The target is a head decoration protein from Eubacteriales: MYAKTVNYDNTPEFLAAEHHVCFSATAVNTGVTADSNGKKWVIAGSLIDANGKVVTVTESSGNYTPSATPVGIAFHTVDVTEGPQPISLMVEGYVIAERLQGANVAGYVASAAFKTALPEIKLR

The starting nanobody, numbered sequentially along its chain: QVQLQESGGGLVQPGGSLRLSCAASGFTSSIIYMSWVRQAPGEGREWVSGIKISDDDTDYADSVKGRFTIARDNVKNTLYLLMDSLKSDDTAVYYCAKLDIITTGGKLKIVRSWGQGTQVTVSS

Modelled complex:
């Protein structure tokens, strides 16, 4: 039996450097709004919590409050229309905060709370 | 719990070599990634090199590519950093780090652990 590995480098736009560490997890469609075609997506650069749910961020008076503590960043966009799906989550690497997905996320990832949650995600 | 113990640091002249070792003791089955991180005086921590446990895939910071080699000994549960062509800019405390992924009650938990560090000084 012959196996050939082909590395296909689909680098996300939010990566600021080549170094990153990802692991396989499950993303869920809870709280994901369907698009005009009825599809539900977890978009690359979304923050993901311990239950596989997309994290949303509320801002008030310069304070950023996440819906849950993130455990990783979605590395690729995944169709979750039919329910839970495999996803690659980044837990270490360098990111461009403004290219992460979601309202107020850029402000949250600059915060001390985010640095406590994901200390090996660095901003550039 | 896995405990990390670094050794092999010291004083060396520019162009010299050192081999750092990191002995991992305890239960190691949840480790997915190990790495070397360094911190120069007055600076933040800088990722140097890492190795994925599943396939021994290695990566290096641009500043050390071609000079440093990361390696792992499965029999001794030891991580190495072979440092060649050392420069004064390599002076730092070098830390061994590991990343564990644990699922408890259906929730992901990320556990990061660090050794105490070993001093590397490169001076003429």
């Amino acid at each position: 039996m012959y196996a050939k590995t082909v590395n296909y480098d689909n680098t996300p736009e939010f990566l600021a450097a080549e170094h990153h560490v990802c692991f396989s997890a499950t993303a869920v469609n809870t709280g994901v709004t369907a698009d005009s075609n009825g599809k539900k997506w977890v978009i690359a650069g979304s923050l993901i919590d311990a239950n596989g749910k997309v994290v949303t961020v509320t801002e008030s008076s310069g304070n950023y409050t996440p819906s849950a503590t993130p455990v990783g960043i979605a590395f690729h966009t995944v169709d979750v229309t039919e329910g839970p799906q495999p996803i690659s989550l980044m837990v270490e690497g360098y990111v461009i905060a403004e290219r992460l997905q979601g309202a107020n996320v850029a402000g949250y990832v600059a915060s001390a709370a985010f640095k406590t949650a994901l200390p090996e995600i660095k901003l550039r | 719990q896995v405990q990390l113990q670094e050794s092999g640091g010291g004083l060396v002249q520019p162009g010299g070599s050192l081999r750092l070792s990191c002995a991992a003791s305890g239960f190691t089955s949840s480790i997915i990634y190990m790495s070397w991180v360094r911190q120069a005086p007055g600076e933040g921590r800088e990722w140097v090199s890492g190795i994925k446990i599943s396939d021994d895939d290695t990566d290096y910071a641009d500043s050390v590519k071609g000079r440093f080699t990361i390696a792992r000994d499965n029999v001794k549960n030891t991580l190495y950093l072979l440092m060649d062509s050392l420069k004064s800019d390599d002076t730092a405390v070098y830390y061994c780090a590991k990343l564990d992924i644990i699922t408890t009650g259906g929730k992901l938990k990320i556990v990061r652990s660090w050794g105490q560090g070993t001093q590397v000084t490169v001076s003429s």

Every structure and every effect on binding described here is computed, not measured.

The first trial makes two replacements in the binder's CDR3, G106F+R112V. The starting design has no reliable pose on the target, so we cannot say what its residues touch. Built from that design, the variant is predicted to be the weaker binder. It has no settled pose either, and the two replacements cannot be judged separately.

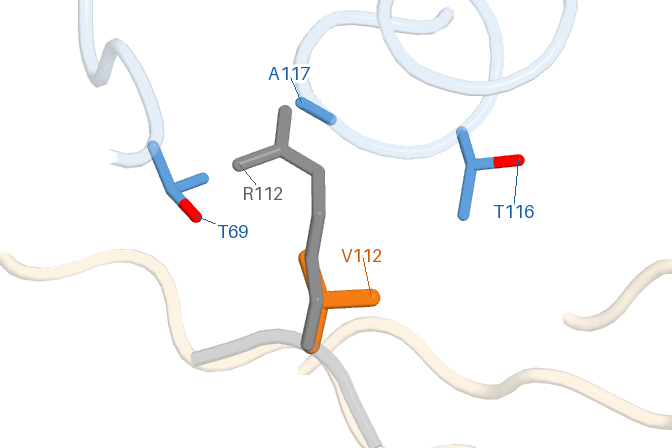
R112V near target T69, T116 and A117, with the old binder laid onto the new pose, the old side chain gray, the new one orange and target residues blue. Dashes in these pictures mark polar contacts in a single prediction; the discussion ignores those that don't recur across predictions.

Next, I110L moves the branch point of an aliphatic side chain in CDR3. Predicted affinity is diminished versus the current lead, still the starting design. The pose remains uncertain, so no contact explains the loss.

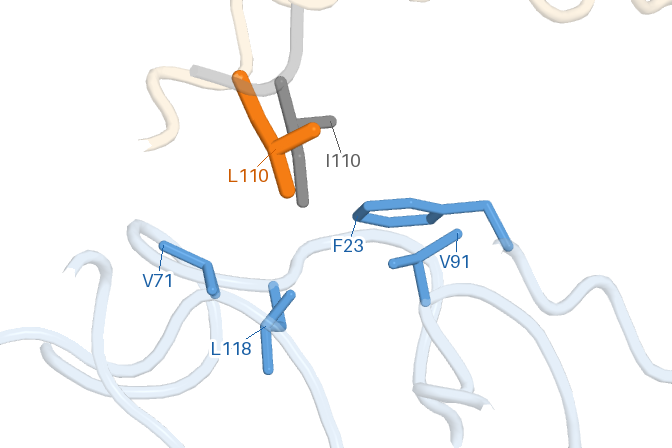
I110L with target F23, V71, V91 and L118.

I101F+I110T exchanges two CDR3 isoleucines for an aromatic ring and a small polar side chain. Modelled binding after this pair is weaker. Added bulk or lost hydrophobic surface could be responsible, but there is no dependable structure to check.

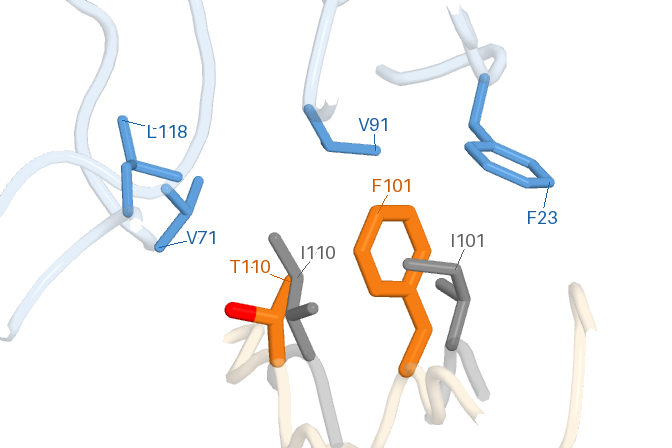
I101F+I110T with target F23, V71, V91 and L118.

L108Y+R112V puts a tyrosine into CDR3 and removes a positive charge. Relative to the current lead, it weakens the predicted interaction, again without a trustworthy pose. Both variants carrying R112V fall behind, although neither isolates it.

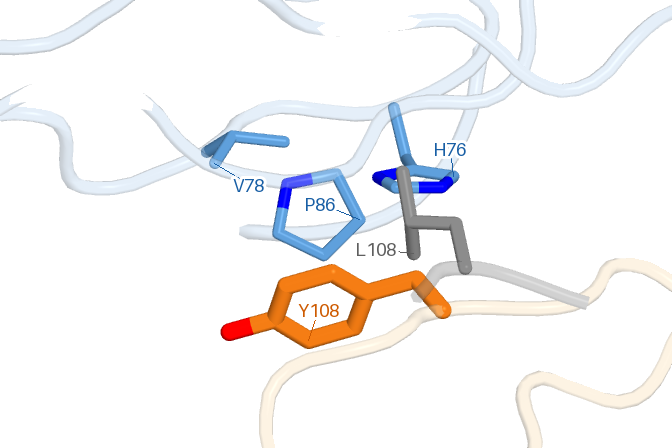
L108Y near target H76, V78 and P86, with the old binder laid onto the new pose.

The D59H variant, also built from the starting design, trades a CDR2 carboxylate for an imidazole. It is expected to be the weaker binder. Its placement is too uncertain to suggest why.

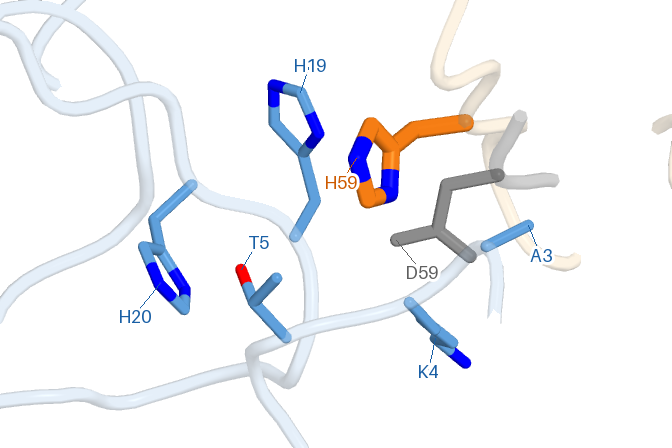
D59H with target A3, K4, T5, H19 and H20.

Y33G removes an aromatic side chain from CDR1. Computed affinity falls below that of the current lead. Glycine offers less packing surface and loosens the backbone, but without a credible pose either explanation is conjecture.

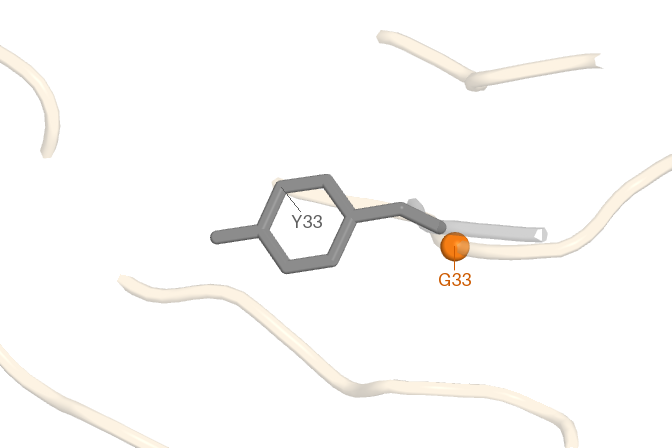
Y33G, with the old binder laid onto the new pose and no target residue close enough to draw.

I31N+D100E makes a CDR1 position polar and lengthens an acidic side chain in CDR3. Predicted binding after these replacements is far stronger, and the variant becomes the current lead. There is now a defined pose, in which binder N31 rests against F23 on a target strand, while binder E100 makes no consistent target contact. It is tempting to credit the asparagine, but the glutamate could act through the shape of CDR3, and the trial does not separate them.

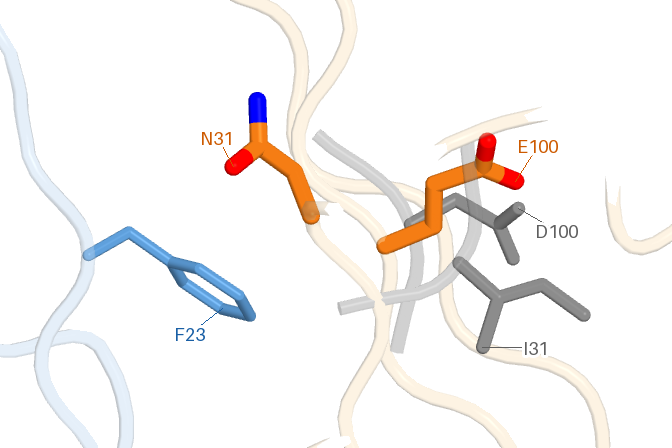
I31N+D100E with target F23, the old binder laid onto the new pose.

With both carried forward, R112P replaces an arginine that forms salt bridges with target E92 and E120 and lies against the latter. Relative to the current lead, it makes the modelled interaction weaker. Proline only grazes E120. Elsewhere, binder L99 leaves target V21 and F23, binder Y33 gains contact with F23, and binder D62 comes near the like charge of target E18. The lost charge pairing is a likely cause, perhaps compounded by proline's constraint on the backbone.

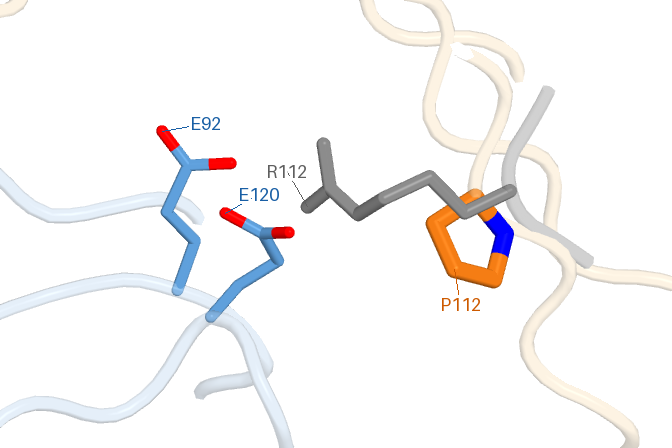
R112P with target E92 and E120.

The I32Y variant enlarges a CDR1 residue that only brushes target F23 in the current lead. It is predicted to be neither appreciably stronger nor weaker, and is not kept. Tyrosine makes the same marginal contact, which suggests that the extra bulk finds little to engage.

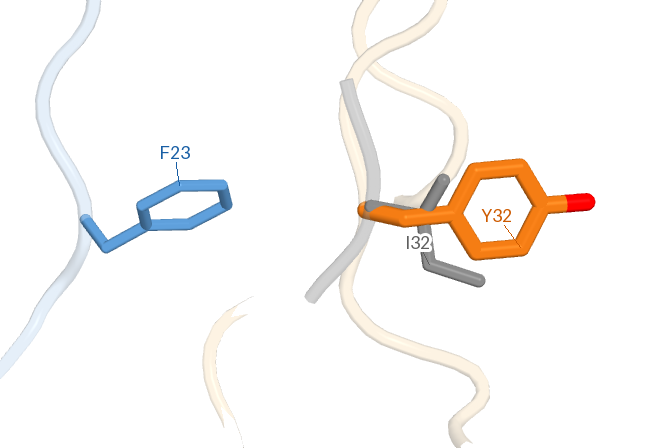
I32Y with target F23.

N31T+I101F changes two binder residues that both lie against target F23. Predicted affinity is greatly diminished versus the current lead, and the pose is no longer well defined. A branched threonine or a rigid phenyl ring might disturb the fit around F23, but neither can be singled out.

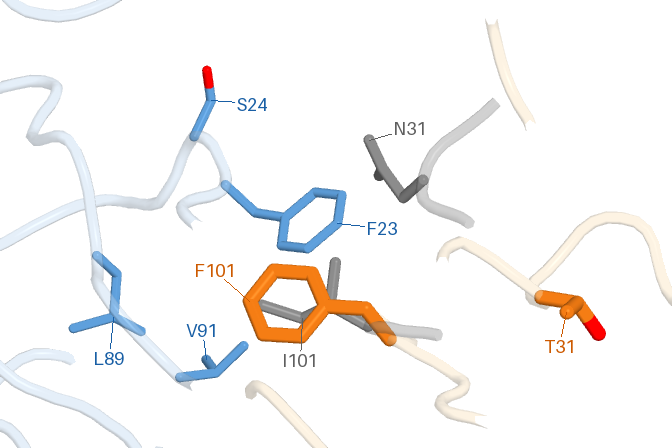
N31T+I101F with target F23, S24, L89 and V91.

I32M+R112Y alters the residue that skims target F23 and the arginine paired with target E92 and E120. Computed binding after this pair is weaker. Methionine stays peripheral, while tyrosine hydrogen-bonds to the backbone of target V91 and leans on P119 and E120. The salt bridges are gone, as are the contacts of binder L99 with target V21 and binder K107 with target A50. As with proline, the result fits a preference for positive charge here, though I32M may contribute.

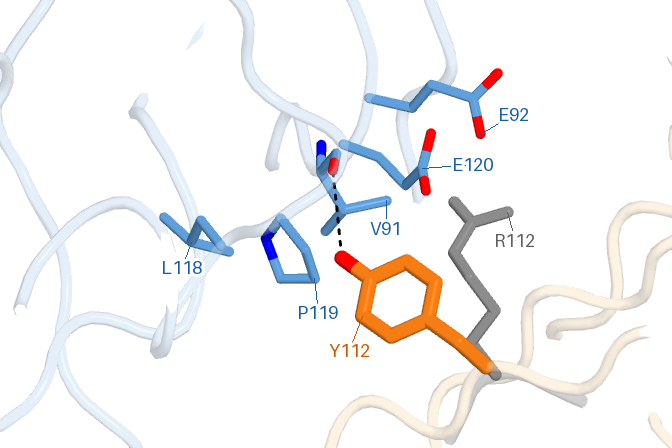
R112Y with target V91, E92, L118, P119 and E120.

Y33V puts a short, branched side chain in place of the ring that sits on target V21. Relative to the current lead, it makes the predicted interaction far weaker. No reliable pose remains. Hydrophobic character alone seems insufficient, so the ring's reach or flat surface probably matters.

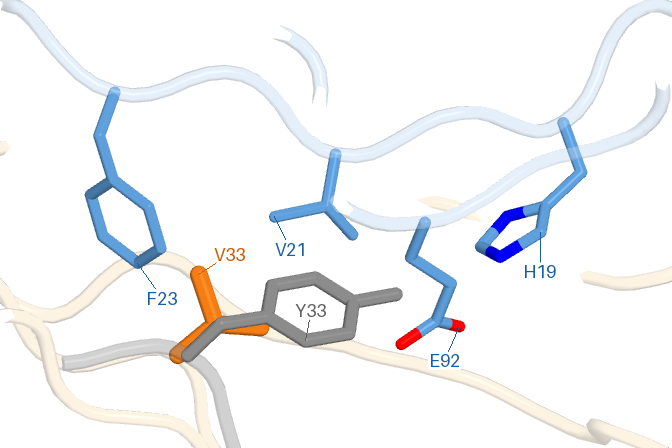
Y33V with target H19, V21, F23 and E92.

The Y33K+L99Y variant changes that same tyrosine in the current lead, along with a CDR3 leucine that touches target V21, F23 and V91. It is modelled as much the weaker binder and cannot be placed with confidence. Lysine would bring a charge to a nonpolar patch, and tyrosine might crowd the leucine's site; either could account for the loss.

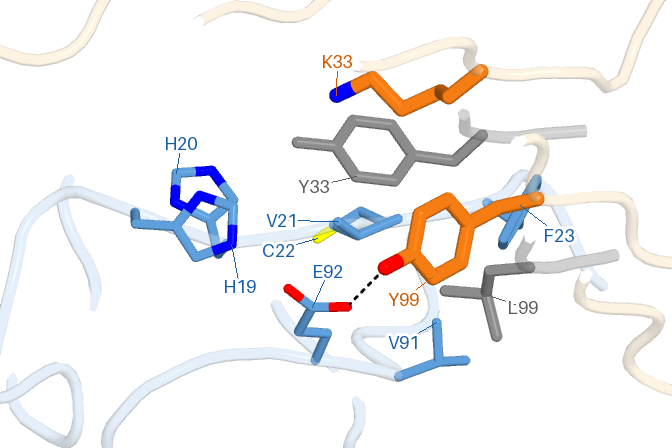
Y33K+L99Y with target residues including H19, V21, F23, V91 and E92.

Y33S keeps a hydroxyl but removes the ring that contacts target V21. Expected affinity drops far below that of the current lead. Serine still touches V21 and adds a hydrogen bond to target E92, but the pose shifts: binder L99 loses target V21 and F23, and binder K107 loses target A50. Together with the other replacements at this position, that suggests tyrosine helps seat the wider interface in a way a new hydrogen bond cannot make up for.

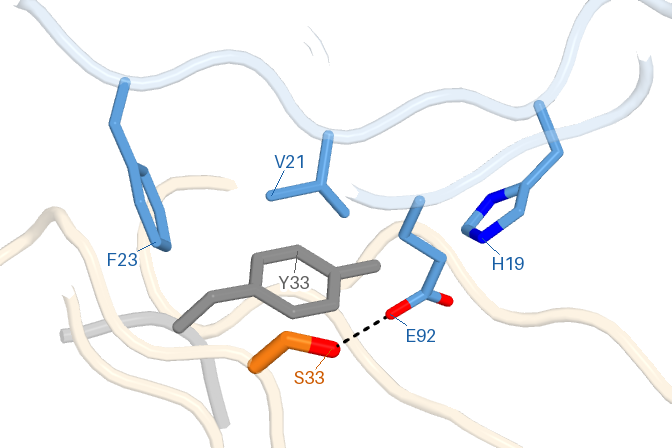
Y33S with target H19, V21, F23 and E92.

I101L changes the branching of a CDR3 side chain that lies against target F23. Predicted binding after this replacement is stronger, and it joins the current lead. Leucine keeps the F23 contact, binder Y33 now reaches that ring too, and binder N31 gains a hydrogen bond to the backbone of target S24, although binder K107 loses target N51. Moving the branch away from the backbone plausibly lets CDR1 settle more closely against the strand.

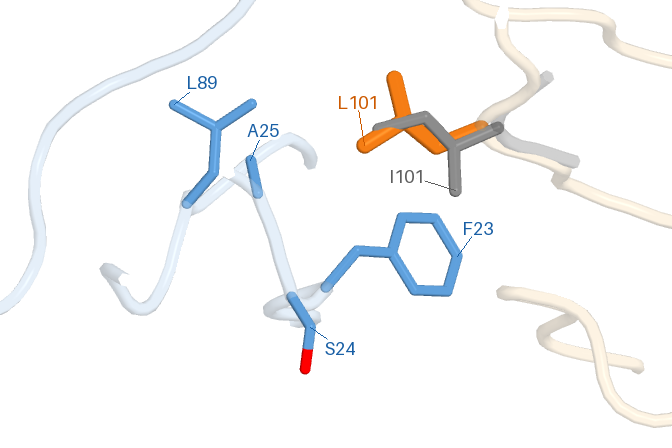
I101L with target F23, S24, A25 and L89.

The best design overall carries I31N+D100E+I101L, has a confidently modelled interface, and is predicted to bind far more strongly than the start: QVQLQESGGGLVQPGGSLRLSCAASGFTSSNIYMSWVRQAPGEGREWVSGIKISDDDTDYADSVKGRFTIARDNVKNTLYLLMDSLKSDDTAVYYCAKLELITTGGKLKIVRSWGQGTQVTVSS

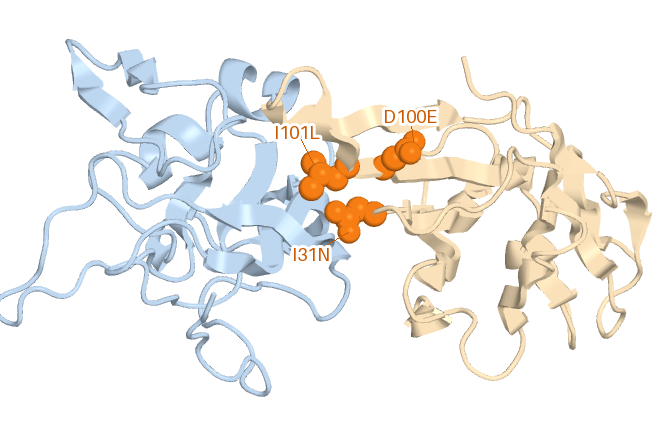
The whole final complex, with the target pale blue, the binder pale orange and the side chains of I31N+D100E+I101L as orange spheres.

What the predictions favor on this target is well-fitted nonpolar packing over its strand residues V21, F23 and V91. In the best design, binder Y33 spans target H19, V21 and F23, binder L99 meets target F23, V91 and E92, and leucine at binder position 101 suits F23 better than isoleucine does. Binder I110 extends the packing to target V71 and V91, binder L108 to target A50 and V71, and binder K107 to A50. The binder's framework contributes W47 against target H19.

Polar contacts complete the site. Binder N31, K52 and the main chain of L108 hydrogen-bond to the target backbone at S24, C22 and A50, respectively. Binder D59 hydrogen-bonds to target H19, and binder R112 forms a salt bridge with target E120. The case for binder W47, K52 and K107 rests on the modelled structure alone, since none is varied.

For the binder, then, the predictions favor N31 together with E100, tyrosine at 33, leucines at 99 and 101, isoleucine at 110, aspartate at 59 and arginine at 112, with some latitude at 32. They argue against shrinking residue 33 or giving up the arginine at 112, and, more tentatively because these come only in paired replacements, against aromatic rings at 99, 101, 106 and 108.